# Substitutions in a nanobody designed against a MerR family regulator

A glutamate on a helix of the target, a MerR family transcriptional regulator from Faecousia, lay where the CDR2 and CDR3 loops of the starting nanobody converged. All structures and binding effects reported here were predicted by computation, and none was measured.

Target sequence: MSERITLAQLAAISMLTERTLRSYLKRGLLAGEKTPGGWRFTAEQTAAFLALPQVCSASNARRNAVAEDFIQRRMDTTGQLCAVLDLPVAAAELCRTVAALAAEHGVTMAFSGDAALSRVTLRGPAQDVLAALQALSVYFPGKSCRISG

Starting nanobody sequence: QVQLVESGGGLVQAGGSLRLSCAVSGRTSSDAAMGWFRQAPGKEREFVAGINGLINFIYVADSAKGRFTISRDNAKNSVYLQMDSLKPEDTALYYCAASRDPLRGRVRDEEVFDYWGQGTQVTVSS

This is the structural model for those sequences.
Amino acid sequence: MSERITLAQLAAISMLTERTLRSYLKRGLLAGEKTPGGWRFTAEQTAAFLALPQVCSASNARRNAVAEDFIQRRMDTTGQLCAVLDLPVAAAELCRTVAALAAEHGVTMAFSGDAALSRVTLRGPAQDVLAALQALSVYFPGKSCRISG
Amino acid sequence: QVQLVESGGGLVQAGGSLRLSCAVSGRTSSDAAMGWFRQAPGKEREFVAGINGLINFIYVADSAKGRFTISRDNAKNSVYLQMDSLKPEDTALYYCAASRDPLRGRVRDEEVFDYWGQGTQVTVSS
């Protein structure tokens, strides 16, 4: 059985608005299933959409800005936490979890990756970010030390 | 076809405890969300507690925090609400709710639930 995410969840992980996503649906560039409860997207449909060059271009600056705005203090950073986490999990596998975390914890989230690695950026009130990180800890690798190239 | 049947309601004195049960018939995903809502006479239905099964996230409304505990037993296809330190303002008809799919939003948002039970009455006397 396929597990599916909502339009709001896709907006969160793509860094695009729901209005923009509806435009992509109308133009046929985003595939999904319209249900009585709204639009639904499989992990495969989500991954294919996020891989489109125009989507990557539209979302890259927004993804980069999540951490950069925090570092450069273009926002109020008092009591806030910004974390960048690389996980050895395929982006297609992790996308539903990231979408659910963004919704439940109310944190700003940027997400990217490929078949081998996912990068998750979380920013928000420190207590909320810590709770979201705890939820992701099931994906943390063991005590092995890794040197990224 | 998914159906939800609540039980365990009743009359209890303030300070007492009750355990509500929700028996789920039919097939649901273990990742689906389950929740408890309540409606007092003359008031709108409000969220009490919920489980987002996809991420094992539990949220409890501020009015119930520290007093109510939600739990799920997937083997028995059941959801429970343990209510302790009950107050007269907890008097309401309590509903169990479930989503068809893994939750598209927050467990506290009523519109994300597709299936609803008939409710079980909880009455707390002073």

Residues were numbered sequentially along each chain, without an antibody numbering scheme. The glutamate, target Glu104, formed hydrogen bonds with binder Asn52 and the backbone of binder Val107, while binder Ile55, Phe57 and Arg106 rested against it. Binder Leu54 lay against target Arg96, and CDR3 also reached target Glu3, Thr6 and Gln9. Each variant was made from and compared with the parent sequence, meaning the best design at that point. Substitutions always refer to the binder.

1. Introducing D31E, R100H and L103A raised predicted binding. In CDR1, Asp31 had only grazed target Arg96, whereas Glu31, one methylene longer, formed a salt bridge with it. In CDR3, position 103 exchanged a backbone hydrogen bond to target Gln9 for contact with Arg96, and position 100 made no lasting contact in either form. The salt bridge was a plausible source of the gain, although this variant did not isolate it. All three substitutions were carried forward.

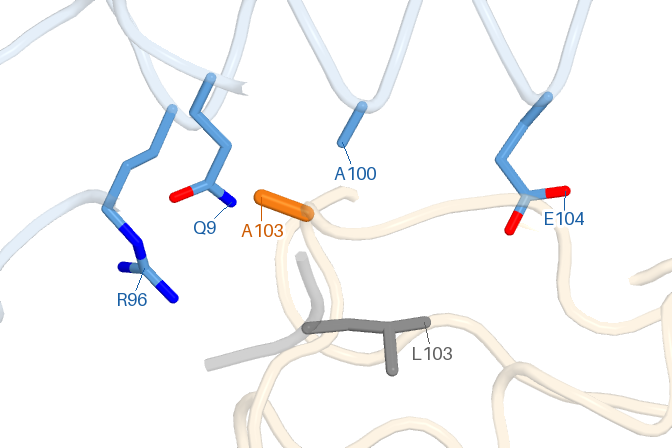
L103A with target Gln9, Arg96, Ala100 and Glu104, with the old side chain in gray, the new one in orange and target residues in blue. Here and below, any dashes link polar atoms that lie close in one sampled model; the discussion ignores those that don't recur across predictions.

2. The variant with L54E, I55T and F57T was predicted to bind far worse. In the parent's CDR2, Leu54 had met target Arg96, Ile55 had nestled among target Thr97, Ala100, Leu101 and Glu104, and Phe57 had covered target Glu104 and His105. The variant could not be placed reliably on the target. Polar replacements probably removed the nonpolar surface that fitted this helix, and the parent was retained.

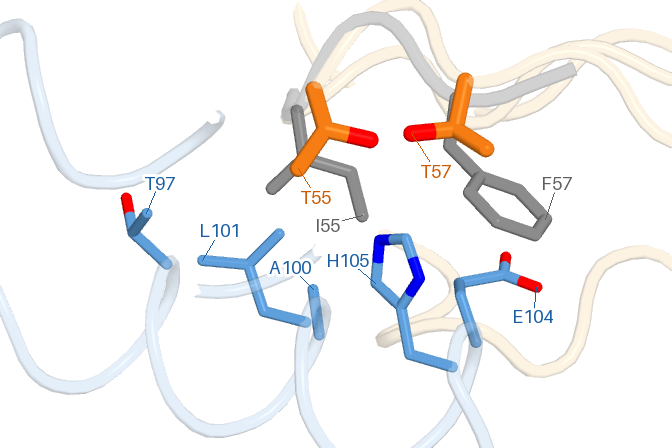
I55T and F57T with target Thr97, Ala100, Leu101, Glu104 and His105.

3. The modelled interaction between the target and the N52F, G105L and R108K variant suffered badly. Binder Asn52 had hydrogen-bonded to target Glu104, Arg108 had bonded to that residue's backbone, and Gly105 had brushed it. No dependable complex emerged. Phenylalanine cannot reproduce the asparagine's hydrogen bond, and the added bulk at positions 52 and 105 may have crowded the glutamate. The variant was dropped.

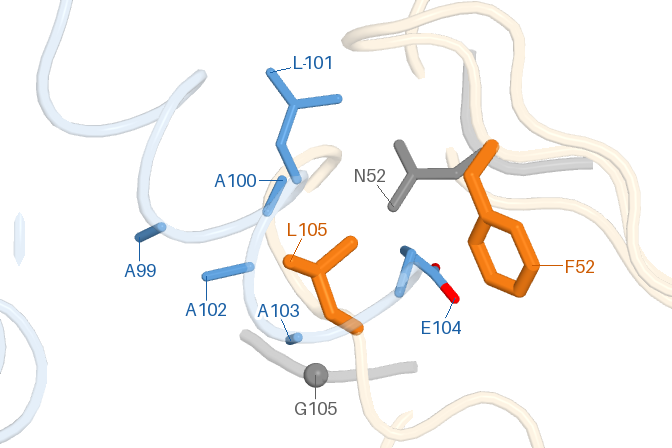
N52F and G105L with target residues Ala99 through Glu104.

4. In summary, I55A, F57L and R104G were a large predicted setback. Binder Arg104 had no stable contact in this parent, whereas Ile55 and Phe57 lay along the target helix between Thr97 and His105. The variant's binding geometry was uncertain. Smaller side chains may have left that surface poorly covered despite remaining nonpolar, and glycine may have loosened CDR3. The parent was kept.

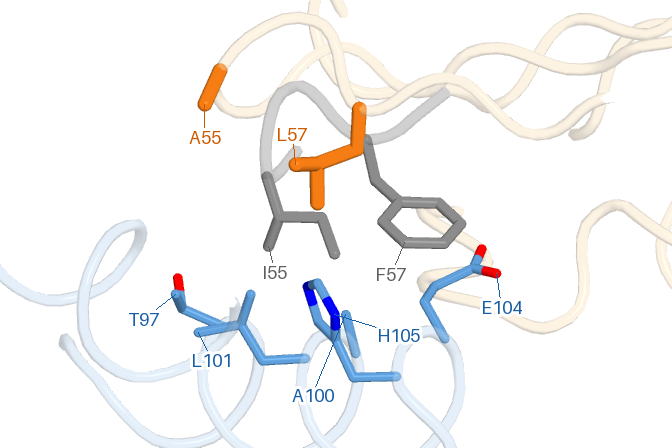
I55A and F57L with target Thr97, Ala100, Leu101, Glu104 and His105.

5. A33K, D101E and R106K left the nanobody a stronger predicted binder. Ala33 in CDR1 had not engaged the target, but Lys33 formed a salt bridge with target Glu104. In CDR3, Asp101 had paired with target Arg96, whereas Glu101 hydrogen-bonded to target Thr6 and touched Ala8. Binder Lys106 kept the arginine's contact with target Glu104 but not with target Ala103. Elsewhere, binder Leu54 gained target Ala100, binder Ala103 moved from target Arg96 to Ala99, and binder Arg108 lost its hydrogen bond. Giving Glu104 a positive partner probably contributed, and all three substitutions entered the parent sequence.

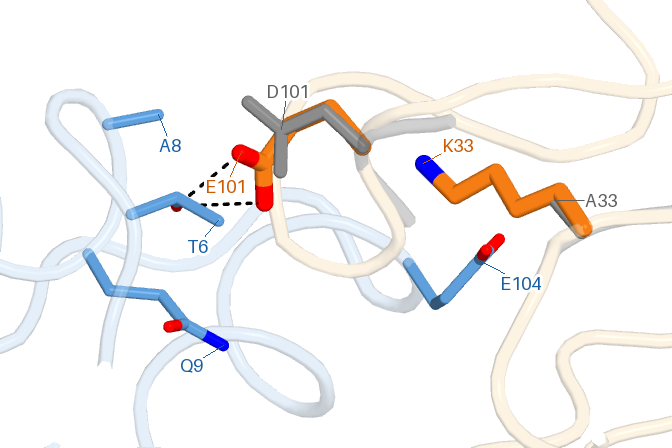
D101E and A33K with target Thr6, Ala8, Gln9 and Glu104.

6. Introducing I55L alone lowered predicted binding sharply. The isoleucine had fitted among target Thr97, Ala100, Leu101 and Glu104, and with leucine the nanobody had no well-defined placement. These side chains share size and hydrophobicity but branch at different carbons, so the site appeared to select for shape. Binder Ile55 was retained.

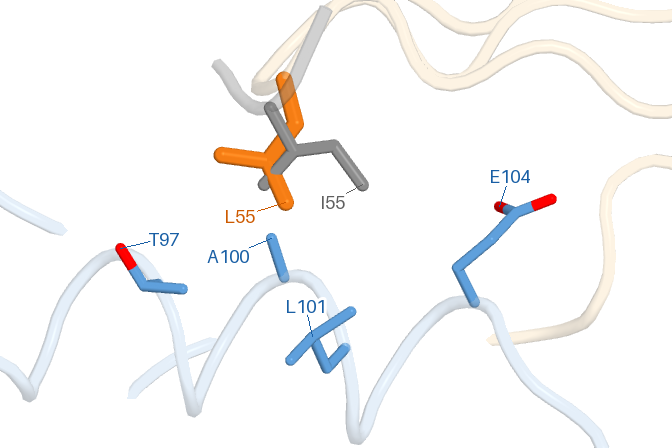
I55L with target Thr97, Ala100, Leu101 and Glu104.

7. For the I55V, K106R and V107A variant, the prediction was much weaker binding. All three parent residues had contacted target Glu104, and the new contacts could not be assigned with confidence. Valine kept the branching of isoleucine but lacked one carbon, which may have left a gap against the helix. Arginine had occupied binder position 106 in earlier parents, making the other substitutions likelier causes. None was adopted.

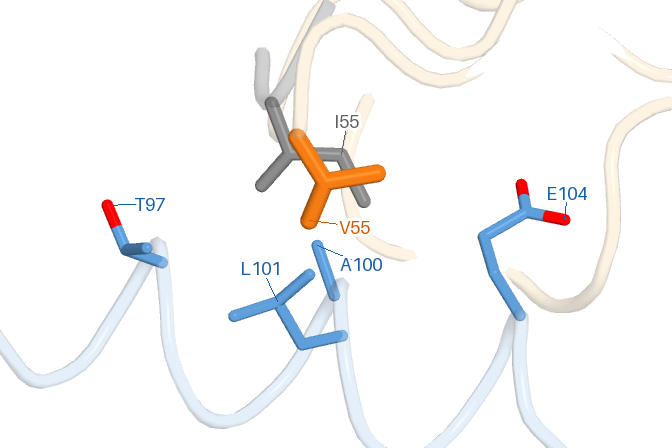
I55V with target Thr97, Ala100, Leu101 and Glu104.

8. The computed interaction of the target with the F57D, H100R and A103V variant deteriorated greatly. Binder Asp57 only skimmed target Leu101, His105 and Ala135, and binder Tyr59 met target Glu104 in place of Phe57. The salt bridge from binder Lys33 disappeared. In CDR3, Val103 preserved contact with target Gln9 and Ala99, while position 100 traded a faint contact with target Gly37 for one with Glu3. Replacing an aromatic ring with an acid near Glu104 was the likeliest problem. The parent stood.

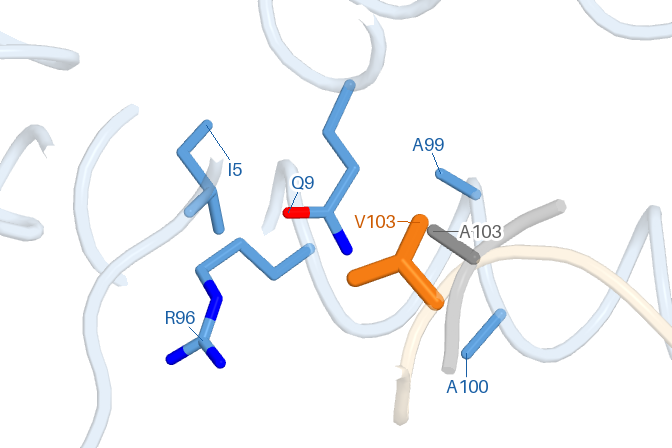
A103V with target Ile5, Gln9, Arg96, Ala99 and Ala100.

9. Taken together, E31D, K33H and V107T were a major predicted setback. Binder Glu31 and Lys33 had formed salt bridges with target Arg96 and Glu104, respectively, and the backbone of binder Val107 had bonded to Glu104. The variant gave no trustworthy arrangement. Aspartate is shorter than glutamate, and histidine is shorter than lysine and mostly neutral, so both CDR1 salt bridges may have failed. The variant was set aside.

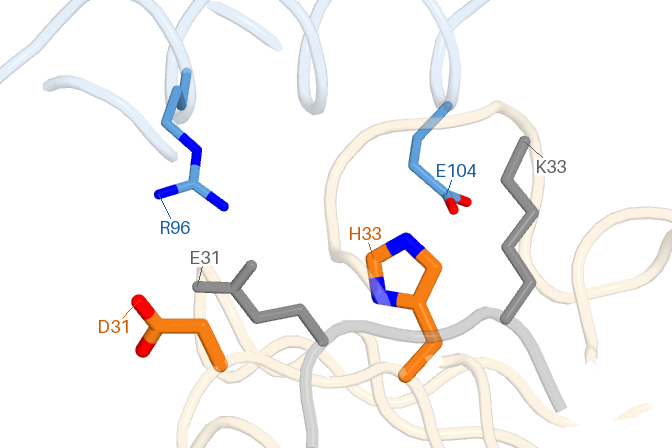
E31D and K33H with target Arg96 and Glu104.

10. A32G made the nanobody a better predicted binder. Neither alanine nor glycine at this CDR1 position held a contact with the target, but in CDR3, His100 now rested against target Gly37 and Ala103 reached target Ala8. The benefit therefore seemed indirect. A small, flexible residue between binder Glu31 and Lys33 may have let the loops settle more closely. Gly32 was carried forward.

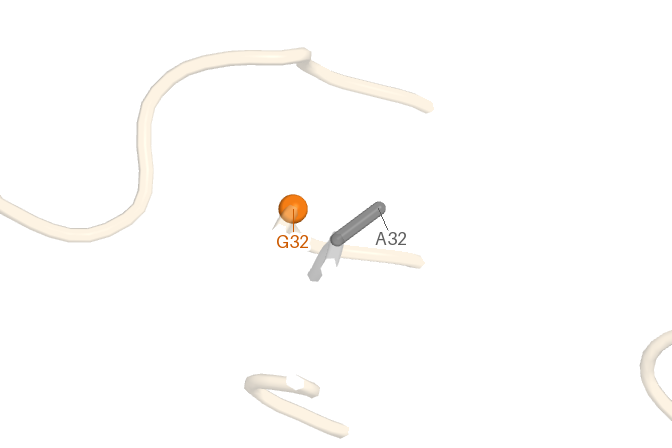
A32G, with no target residue near enough to be drawn.

11. Introducing F57M, G105D and V107A greatly reduced expected binding. Binder Phe57, Gly105 and Val107 had all bordered target Glu104, and the variant's position on the target was unresolved. Methionine lacks the flat ring that had also covered target His105, and Asp105 may have brought a repelling charge close to the glutamate. The effect of V107A was harder to infer because that residue's hydrogen bond came from its backbone. The parent was unchanged.

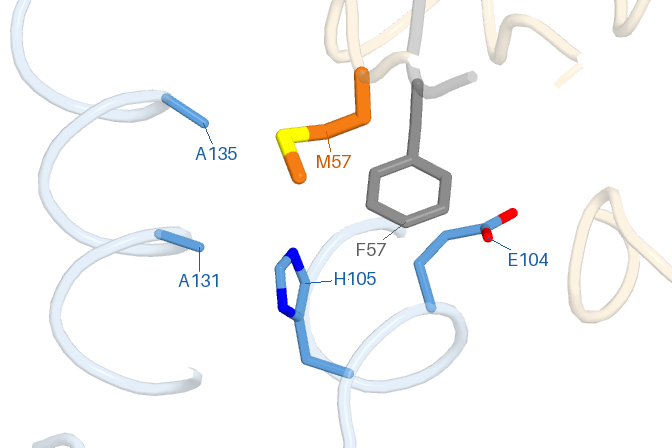
F57M with target Glu104, His105, Ala131 and Ala135.

12. The variant carrying I55T, F57W and A103V bound far more weakly in the prediction. Binder Thr55 retained only target Leu101, and Trp57 lay against target Gln134 and Ala135 instead of Glu104 and His105. Binder Val103 kept target Gln9 and Ala99 but lost Ala8. Binder Lys33 and Asn52 both released Glu104, and new contacts from binder Tyr59 to Glu104 and His105 evidently did not compensate. A smaller residue at 55 and a larger ring at 57 may have misaligned CDR2. The variant was discarded.

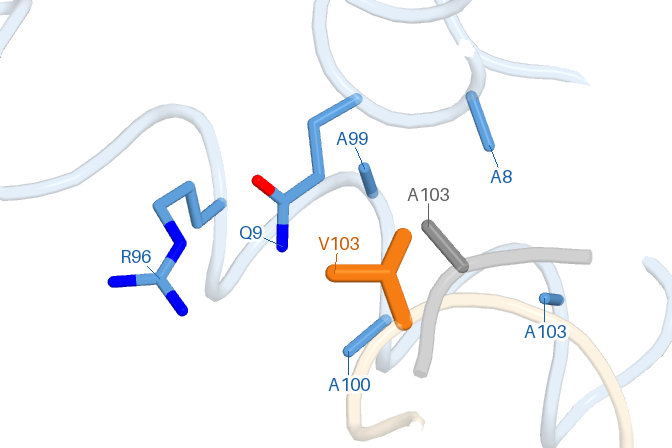
A103V with target Ala8, Gln9, Arg96, Ala99, Ala100 and Ala103.

13. The predicted interaction between the target and the T28L, I58P and D114E variant suffered, though less severely. None of these positions engaged the target before or after substitution. Nevertheless, binder Lys33 and Phe57 lost target Glu104, and binder Ile55 lost target Thr97. New contacts joined the binder's Leu54 backbone, Phe57 and Tyr59 to target Thr97, Ala135 and Glu104, respectively. Proline next to Phe57 may have distorted CDR2, although its effect was not isolated. The parent was retained.

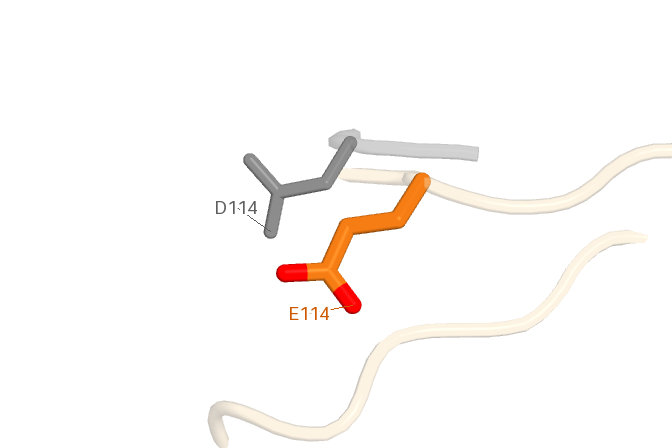
D114E, with no target residue within drawing distance.

14. Overall, F57Y, R104G and Y115W were a large computed setback. Binder Tyr57 still lay against target Glu104 and His105. In CDR3, however, Gly104 lost the salt bridge that Arg104 made with target Glu18 in this parent, and Trp115 lost a slight contact with target Pro36. The nanobody shifted, breaking the Lys33 salt bridge and the packing of binder His100 and Glu101 against target Gly37 and Thr6. Removing the arginine may have freed CDR3, but the aromatic substitutions could also have contributed. None was kept.

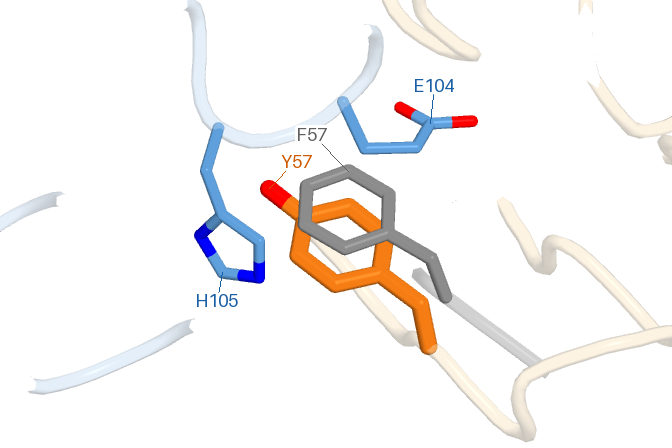
F57Y with target Glu104 and His105.

15. F57Q, E101L and G105Y left the nanobody a much weaker predicted binder. No reliable binding mode was found. Leucine could not supply the hydrogen bond from binder Glu101 to target Thr6, and glutamine removed the ring beside target Glu104 and His105. Tyrosine may also have been too large where binder Gly105 had approached target Ala103 and Glu104. The parent remained in place.

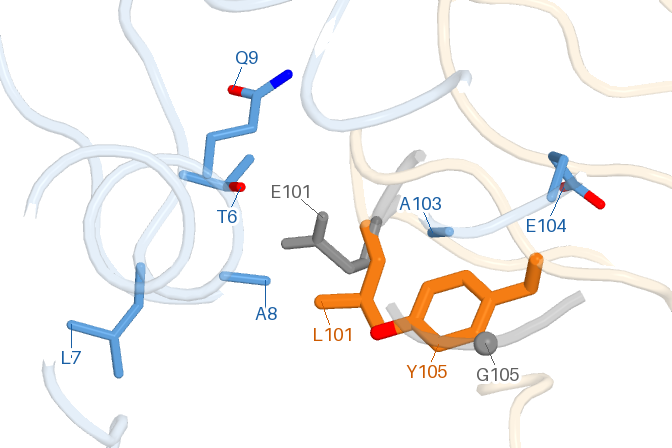
E101L and G105Y with target Thr6, Leu7, Ala8, Gln9, Ala103 and Glu104.

16. Introducing K33H, F57H and P102K lowered modelled binding steeply. Binder Lys33 and Phe57 had engaged target Glu104, while Pro102 had lightly touched target Thr6, Gln9 and Ala100. The new complex was too uncertain to interpret. The histidines probably weakened charge pairing and nonpolar contact, and losing proline may have made CDR3 less rigid. The variant was not carried forward.

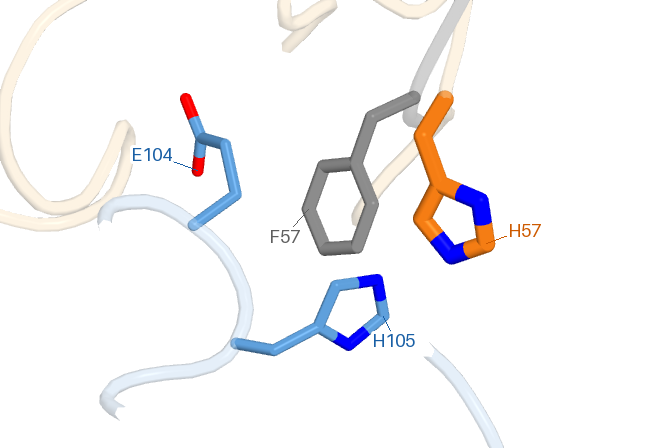
F57H with target Glu104 and His105.

17. The E31N variant was predicted to bind far worse. Binder Glu31 had formed a salt bridge with target Arg96, whereas the shorter, neutral Asn31 held no contact. Binder His100 also lost target Gly37, and binder Ala103 lost target Ala8. This single substitution suggested that the salt bridge outweighed any repulsion between Glu31 and nearby target Glu3. The glutamate was retained.

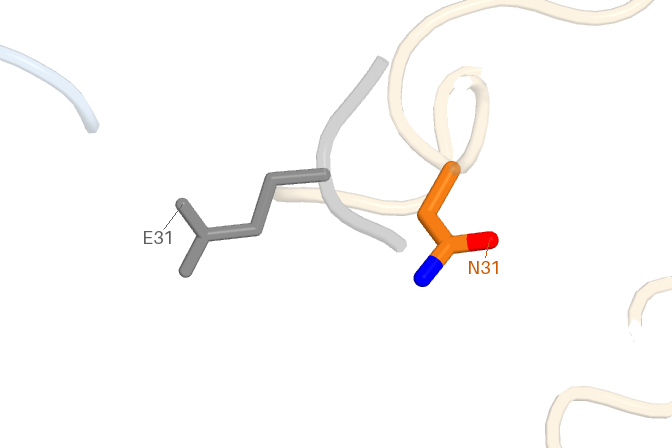
E31N, with no target residue close enough to appear.

The best design was variant 10, which carried D31E, A32G, A33K, R100H, D101E, L103A and R106K. It was predicted to bind far better than the starting nanobody, and its interface was modelled with confidence.

Final nanobody sequence: QVQLVESGGGLVQAGGSLRLSCAVSGRTSSEGKMGWFRQAPGKEREFVAGINGLINFIYVADSAKGRFTISRDNAKNSVYLQMDSLKPEDTALYYCAASHEPARGKVRDEEVFDYWGQGTQVTVSS

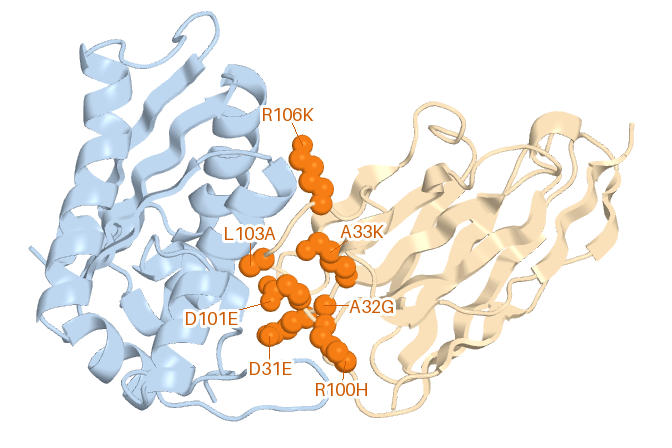
The final complex, with the target in pale blue, the binder in pale orange and side chains that differ from the start as orange spheres.

The predictions favored a binder that surrounded target Glu104, with a salt bridge from Lys33, hydrogen bonds from Asn52 and the Val107 backbone, and packing from Ile55, Phe57 and Lys106. The clearest evidence, from single substitutions, supported isoleucine at 55 against the target helix, glutamate at 31 opposite target Arg96, and glycine beside it at 32. Phenylalanine appeared preferred at 57, although it was only ever replaced alongside other residues. With less direct support, the favored interface also placed binder Leu54 against target Arg96, Glu101 at target Thr6, a small Ala103 against target Ala8, Gln9 and Ala99, and Arg104 opposite target Glu18.

The predictions disfavored reshaping or shrinking binder Ile55 and neutralizing Glu31. They also disfavored combinations that made CDR2 more polar, put proline at 58, added a side chain at Gly105, or separated Lys33 from target Glu104.